The target is peptide deformylase from an unclassified member of the Chloroflexota.

Target sequence: MAVLTIRTAPDPVLRRKTNRVTKIDTSIKKLIDDMIETMYAAKGVGLAANQVGVSLRLLVMGIPDDEQEGVVNEHIVINPEFVKMGEEATVEEGCLSIPGYRGTLKRAQWVKVKGLDREGKAVRYKAEGLMAQAFQHEIDHLDGILYIDRMKEQGTLETLTELKEGEPVEVAAAV

Starting minibinder sequence: SAEQVLHKVMILRDLYLGDPDEKMKKFMEKEEKKLKKLAKKNPKYKEALETFEEAIEEGERIRAQ

This is the structural model for those sequences.
């Protein structure tokens, strides 16, 4: 397993729409494992494949369990698609590909997402809160969209502020 | 750091030139004022300031079309 280099804006790989995964072989499973290790090393709650320079439609997340302290639930979604979402709320985000900054924007509070798991089996998610935020953040990456694009679109760029502690912010920040 | 500031400038430039509007211009002008203060104190911010000033000019040319 390896910690991969996280690409930072304005790297062009962050702006390309990712290609669908058509075959889940050992190279894809190795990429998933390396992305999970990279996500934990960077203290992120999510990571998209194009953030590590691979233009494939694949995301990983590590979401703290609401009821079990210290437990992190891992999720791998290949070829993710939104089915439904709703109930906008203002949240705070940072991005491993835009280190040292955070800002606020509106995100759906819940989402339904479908895709494939690590074994290529169909999966569906009904996610709320941080996990819903993380899905939207990571799927945007897979579409070549950064959270600052959403901030500009929504008129919240003035909330973009520097992180004073020097520690990278998770890909999706707690509300 | 001068490197982090340059990265921010390049990000904001791409946002502005992609769709230059009046709200974004005002945001860019506020950021430019902060950057001018930094560059006055420390010449290593000069490249970032020049990049930002050129971006504002370019965006205005696009808007005038």
């Amino acid at each position: 397993m390896a910690v991969l280099t996280i690409r930072t804006a304005p790297d062009p790989v962050l702006r390309r729409k990712t290609n669908r995964v058509t075959k889940i072989d050992t190279s894809i499973k190795k990429l998933i494992d390396d992305m999970i290790e990279t996500m934990y090393a960077a203290k992120g709650v999510g990571l998209a494949a194009n953030q590590v320079g691979v233009s494939l439609r694949l995301l990983v997340m590590g979401i703290p369990d609401d009821e079990q302290e210290g437990v992190v639930n891992e999720h791998i979604v290949i070829n993710p698609e939104f089915v439904k979402m709703g109930e906008e709320a203002t949240v705070e985000e940072g991005c491993l590909s835009i280190p040292g900054y955070r800002g606020t924007l509106k995100r759906a509070q819940w989402v339904k997402v479908k895709g494939l798991d690590r074994e290529g089996k169909a999966v569906r998610y009904k996610a709320e809160g941080l996990m819903a935020q993380a899905f939207q953040h990571e799927i945007d990456h897979l579409d070549g969209i950064l959270y600052i694009d959403r901030m500009k679109e929504q008129g919240t760029l003035e909330t973009l502020t520097e992180l004073k502690e020097g520690e990278p912010v998770e890909v999706a920040a707690a509300v | 750091s001068a490197e982090q500031v340059l990265h921010k400038v390049m990000i904001l430039r791409d946002l502005y030139l992609g769709d230059p509007d009046e709200k974004m211009k005002k945001f860019m002008e506020k950021e430019e004022k902060k950057l001018k203060k930094l560059a006055k104190k420390n010449p290593k911010y000069k490249e970032a300031l020049e990049t930002f000033e050129e971006a504002i000019e370019e965006g205005e040319r696009i808007r005038a079309q």

Every structure and outcome described here is a computational prediction about the binding interface, not a measurement.

Problem: Is D14→T, in the binder's first helix, predicted to improve on the starting design?

Solution: No, it is a setback, and the starting design remains the running best. The binder's D14 only grazes the target's P10, and with threonine the binder cannot be placed reliably on the target. So faint an original contact does not explain the decline.

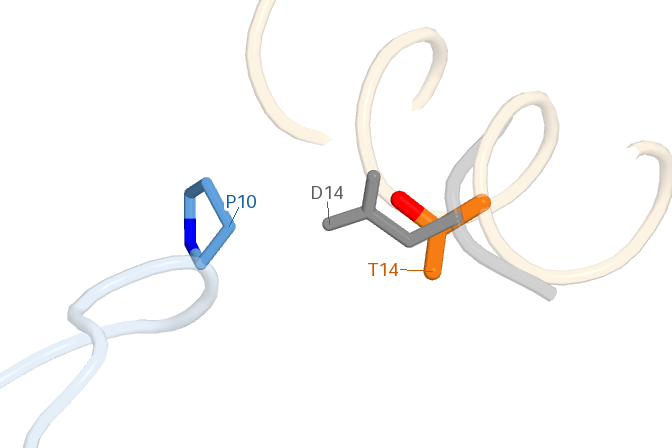
D14→T near the target's P10, with the variant laid onto the earlier design's pose, the old side chain in gray, the new one in orange and the target residue in blue. In every panel, a dashed line is a polar contact in that particular model; a bond that most other predictions lack is treated as absent in the text.

Problem: Is the target expected to be bound less tightly after I11→L in the binder's first helix?

Solution: No, more tightly, and the substitution joins the running best. Isoleucine rests against the target's A9 and I148; leucine keeps both and also reaches I98. Branching farther from the backbone probably suits this hydrophobic patch. Nearby, the binder's D14 takes over from its M10 in contacting the target's P10.

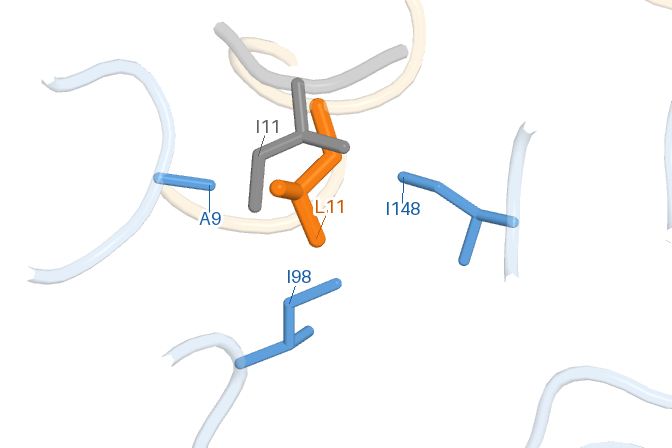
I11→L with the target's A9, I98 and I148.

Problem: Would passing over H7→Y, in the binder's first helix, mean missing a better predicted binder?

Solution: Yes, predicted binding improves greatly, and Y7 is carried forward with L11. Histidine hydrogen-bonds to the backbone of the target's A9. Tyrosine preserves that bond while settling against the target's I98, P99 and Y101. Its larger ring likely helps by covering nonpolar loop surface without giving up the polar anchor.

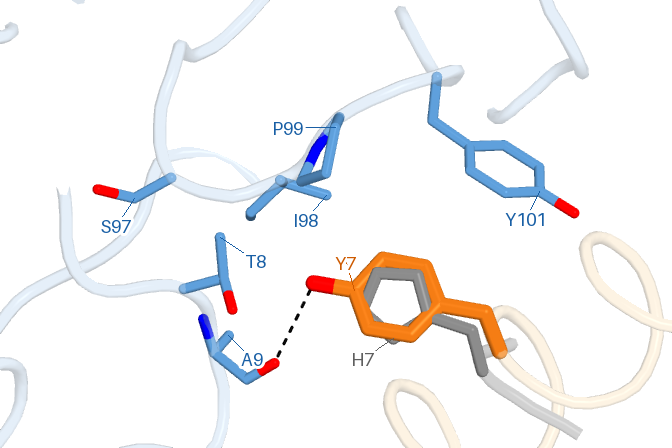
H7→Y with the target's A9, S97, I98, P99 and Y101.

Problem: Give a verdict on F27→W in the binder's second helix: is modelled binding tighter, looser or the same?

Solution: Much looser, so F27 stays. Either ring lies against the target's L157 and E158, but two links disappear elsewhere: the backbone hydrogen bond from binder D19 to target K152, and the salt bridge from binder K30 to target E158. The bulkier indole may nudge these partners apart.

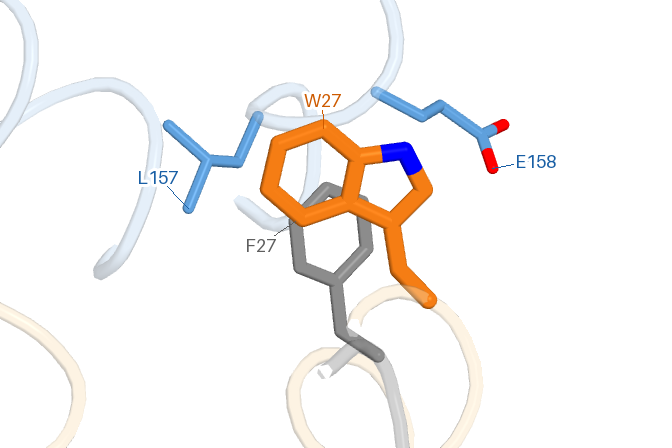
F27→W beside the target's L157 and E158.

Problem: With Q4→W near the start of its first helix, is the binder predicted to be stronger or weaker than the running best?

Solution: Much weaker, and Q4 is retained. Glutamine makes a backbone hydrogen bond to the target's Y101 and leans on its E162. The tryptophan variant has no dependable bound arrangement. Its fused rings may be hard to accommodate here, though there are no contacts to confirm that.

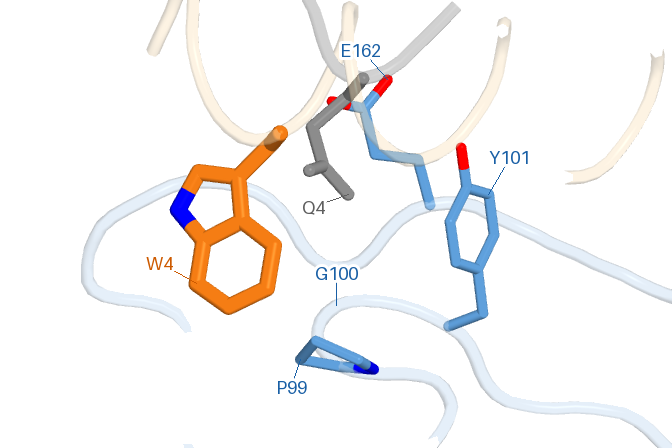
Q4→W with the target's P99, G100, Y101 and E162.

Problem: Does K8→Q, in the binder's first helix, give a predicted improvement on the running best?

Solution: No, it is a large setback, so K8 remains. Lysine lies along the target's Y101 and hydrogen-bonds to the backbone of its L160. Glutamine loses the bond and only brushes the ring, while binder Q4 loses contact with target E162. Lysine's long stem and charged tip seem suited to spanning the ring and reaching the backbone beyond.

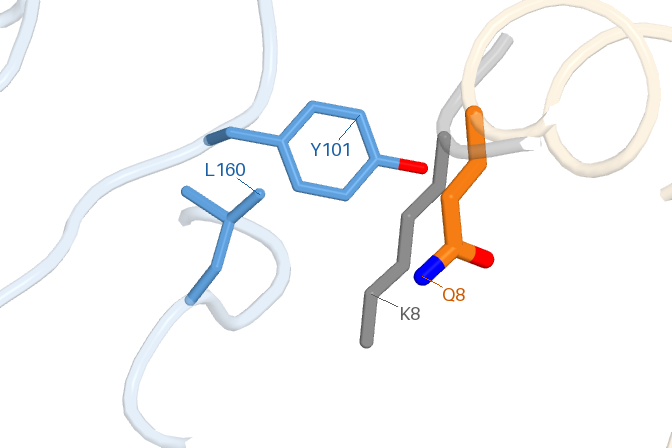
K8→Q beside the target's Y101 and L160.

Problem: Will the modelled grip on the target loosen after Y7→L in the binder's first helix?

Solution: Yes, it loosens, and Y7 stays. Leucine still covers the target's I98, P99 and Y101, but its side chain cannot hydrogen-bond to the backbone of A9. The backbone hydrogen bond from binder L15 to target K152 also goes. Nonpolar contact apparently supplies only part of what tyrosine offers.

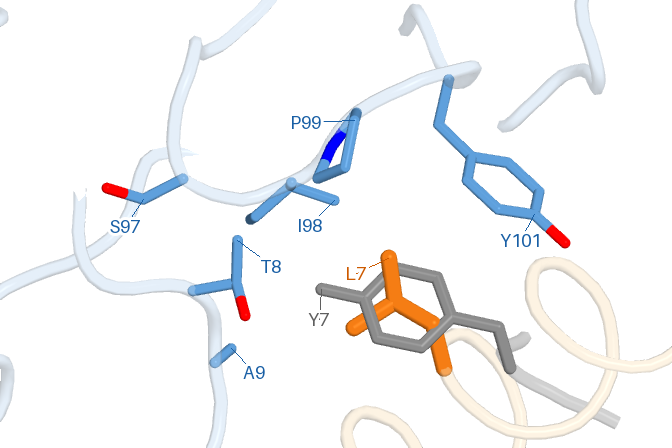
Y7→L with the target's A9, I98, P99 and Y101.

Problem: Suppose D14→Y, in the binder's first helix, is left off the panel. Is a better predicted binder being missed?

Solution: No, predicted binding falls sharply, and D14 is kept. In the running best, this aspartate now forms a salt bridge with the target's R15. Tyrosine contacts the target's P10 and R15 and hydrogen-bonds to the latter, but carries no charge. Since neutral threonine also fares worse, a compact acidic side chain may be what suits this spot.

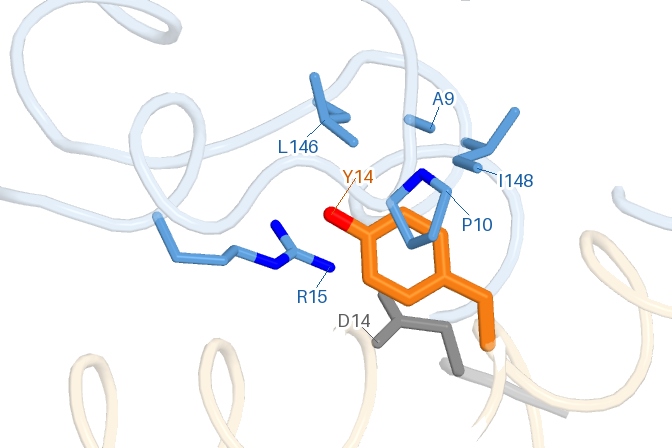
D14→Y with target residues including P10 and R15.

Problem: What is the verdict on G18→R, at the end of the binder's first helix: tighter, looser or unchanged predicted binding?

Solution: Tighter, and R18 joins Y7 and L11 in the running best. Glycine has no lasting contact with the target, whereas arginine lies against the target's R15, and binder D14 regains contact with target P10. Two positive charges end up close together, but arginines can stack, and the binder's acidic D14 may soften the repulsion.

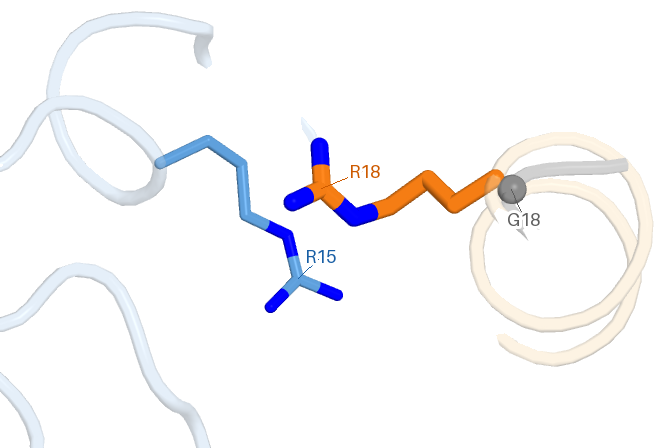
G18→R beside the target's R15.

Problem: Is the binder with Q4→F in its first helix computed to be stronger or weaker than the running best?

Solution: Neither, it is about on par, so Q4 stays. Phenylalanine preserves the backbone hydrogen bond to the target's Y101 and the contact with E162, and also rests against G100 and Y101. The extra contact brings no clear benefit, but this step shows that tryptophan's poor result does not extend to every aromatic ring.

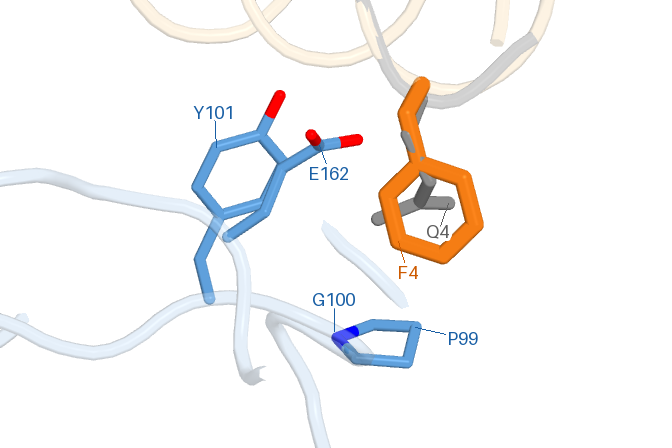
Q4→F with the target's P99, G100, Y101 and E162.

Problem: Is N42→D, in a binder loop, predicted to be an improvement on the running best?

Solution: No, the two are roughly equal, and the substitution is not carried forward. Neither asparagine nor aspartate makes persistent contact with the target, which is probably why the added negative charge matters so little.

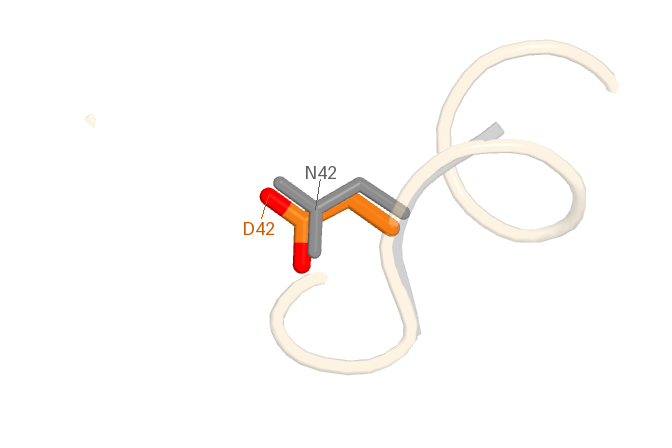
N42→D, with no target residue close enough to be drawn.

Problem: Is the target predicted to be held less tightly after Y7→E in the binder's first helix?

Solution: Yes, far less tightly, so Y7 remains. In the running best, tyrosine hydrogen-bonds to the target's backbone at A9 and S97 and covers I98, P99 and Y101. Glutamate finds no stable contact. Binder Q4 also parts from target E162, and binder D21 loses its salt bridge with target K152. A charged carboxylate is probably a poor match for the largely nonpolar surface under the ring.

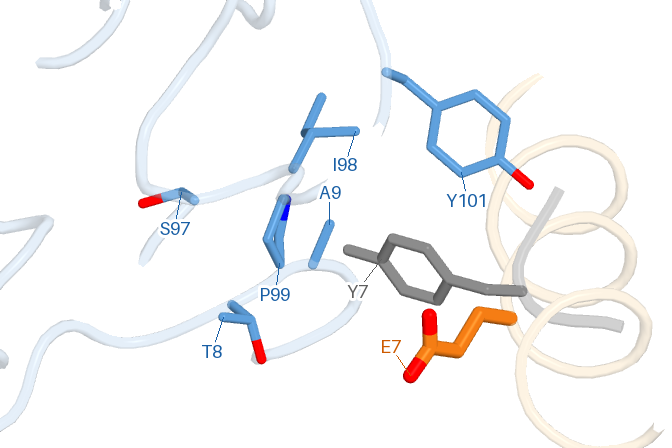
Y7→E with the target's A9, S97, I98, P99 and Y101.

Problem: Would skipping Q4→K, in the binder's first helix, mean overlooking a better predicted binder?

Solution: No, predicted binding is about the same, and the running best is unchanged. Like glutamine, lysine makes the backbone hydrogen bond to the target's Y101 and touches its E162. A bond made through the backbone may explain why several side chains serve here, although that tolerance stops short of tryptophan.

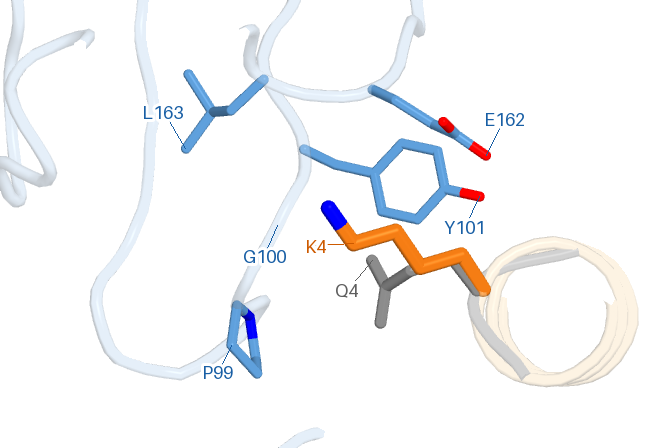
Q4→K with the target's G100, Y101, E162 and L163.

Problem: Judge M24→R in the binder's second helix: is computed binding tighter, looser or the same?

Solution: Far looser, and M24 is retained. Methionine nestles against the target's K152 and L157, while the arginine variant yields no trustworthy placement. A flexible nonpolar chain plausibly suits the leucine and the lysine's hydrocarbon stem, whereas arginine would bring a positive charge beside both.

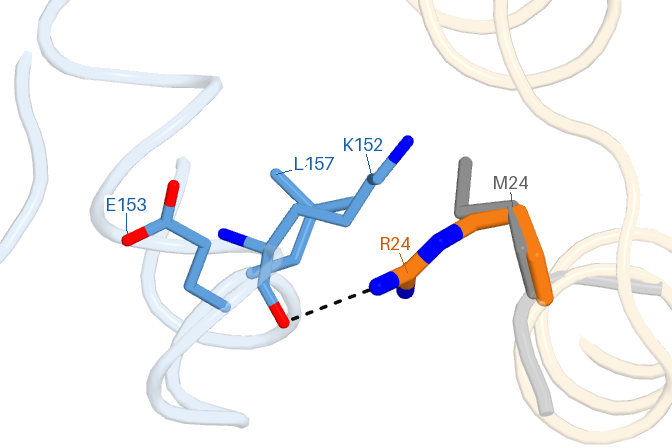
M24→R with the target's K152, E153 and L157.

Problem: Does L15→Y, in the binder's first helix, make a stronger or weaker predicted binder than the running best?

Solution: A much weaker one, so L15 stays. Leucine fits against the target's I148, D149 and L157, all in helices. With tyrosine, the binder's position becomes uncertain. The longer, rigid side chain may not fit the space that leucine fills.

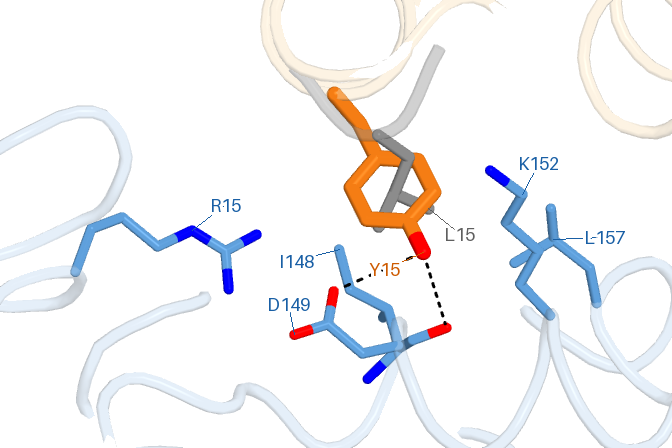
L15→Y with the target's R15, I148, D149, K152 and L157.

Problem: Should Y7→N, in the binder's first helix, be expected to improve on the running best?

Solution: No, it falls far behind, and Y7 is kept. Asparagine sustains neither tyrosine's hydrogen bonds to the target's A9 and S97 nor its contact with I98, P99 and Y101. It is probably too short for the former and too polar for the latter. Leucine, which keeps the nonpolar contact, suffers a milder decline in its own step.

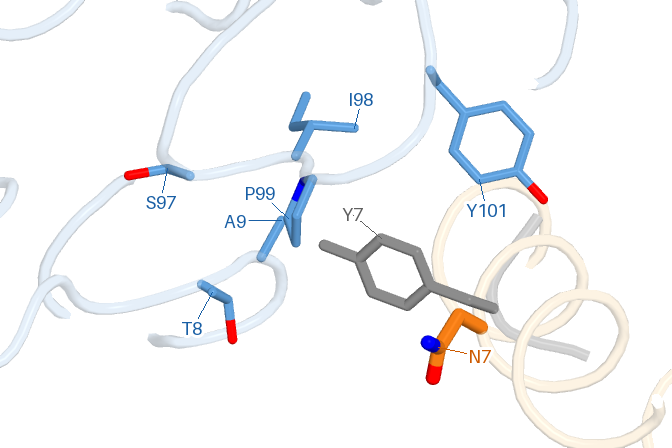
Y7→N with the target's A9, S97, I98, P99 and Y101.

Problem: Will predicted binding be less tight after L15→F in the binder's first helix?

Solution: Yes, much less tight, and L15 remains. Phenylalanine keeps leucine's contacts with the target's I148, D149 and L157 and adds K152, which also gains a salt bridge with binder D19. However, binder L11 loses target I98, and binder D14 loses its salt bridge with target R15. Taken with the tyrosine result, this suggests that a ring here disturbs the seating of the first helix.

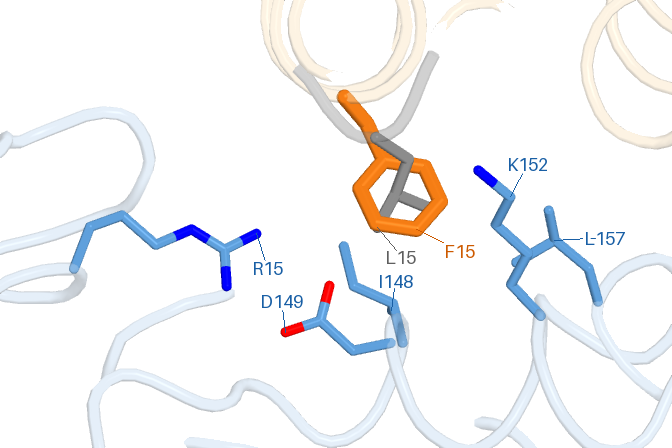
L15→F with the target's R15, I148, D149, K152 and L157.

The best design overall combines H7→Y, I11→L and G18→R. It is predicted to bind far better than the starting design, and its interface is modelled with confidence.

Final sequence: SAEQVLYKVMLLRDLYLRDPDEKMKKFMEKEEKKLKKLAKKNPKYKEALETFEEAIEEGERIRAQ

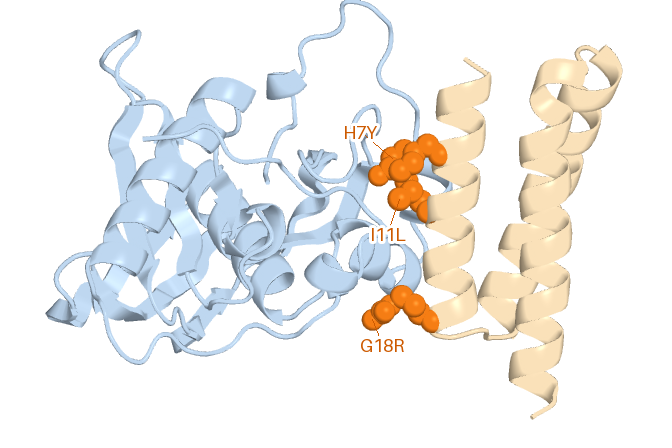
The whole final complex, with the target in pale blue, the binder in pale orange and the side chains from H7→Y, I11→L and G18→R as orange spheres.

Against this target, the predictions favor a binder whose first helix carries a closely fitted, largely nonpolar face. Binder position 7 does best with tyrosine, which covers the target's I98, P99 and Y101 while hydrogen-bonding to its backbone at A9 and S97. Leucine suits position 11, against the target's I98 and I148, and position 15, against its I148, D149 and L157. From the second helix, the binder's M24 and F27 add nonpolar cover around the target's L157.

Around that face, the predictions favor well-placed charged side chains: lysine at binder position 8 to reach the target's Y101 and L160, and aspartate at 14 with arginine at 18 to engage its R15. The best design also links binder D19 and D21 to target K152, and binder K30 to target E158, though no step tests those positions directly. Binder position 4 accepts glutamine, phenylalanine or lysine, and position 42 accepts asparagine or aspartate.

The predictions argue against tryptophan at binder positions 4 and 27, aromatic rings at 15, arginine at 24, glutamine at 8, removing the acid at 14, and trading the tyrosine at 7 for leucine, glutamate or asparagine. A larger side chain can gain contacts locally while costing others elsewhere, so each substitution is best judged across the whole interface.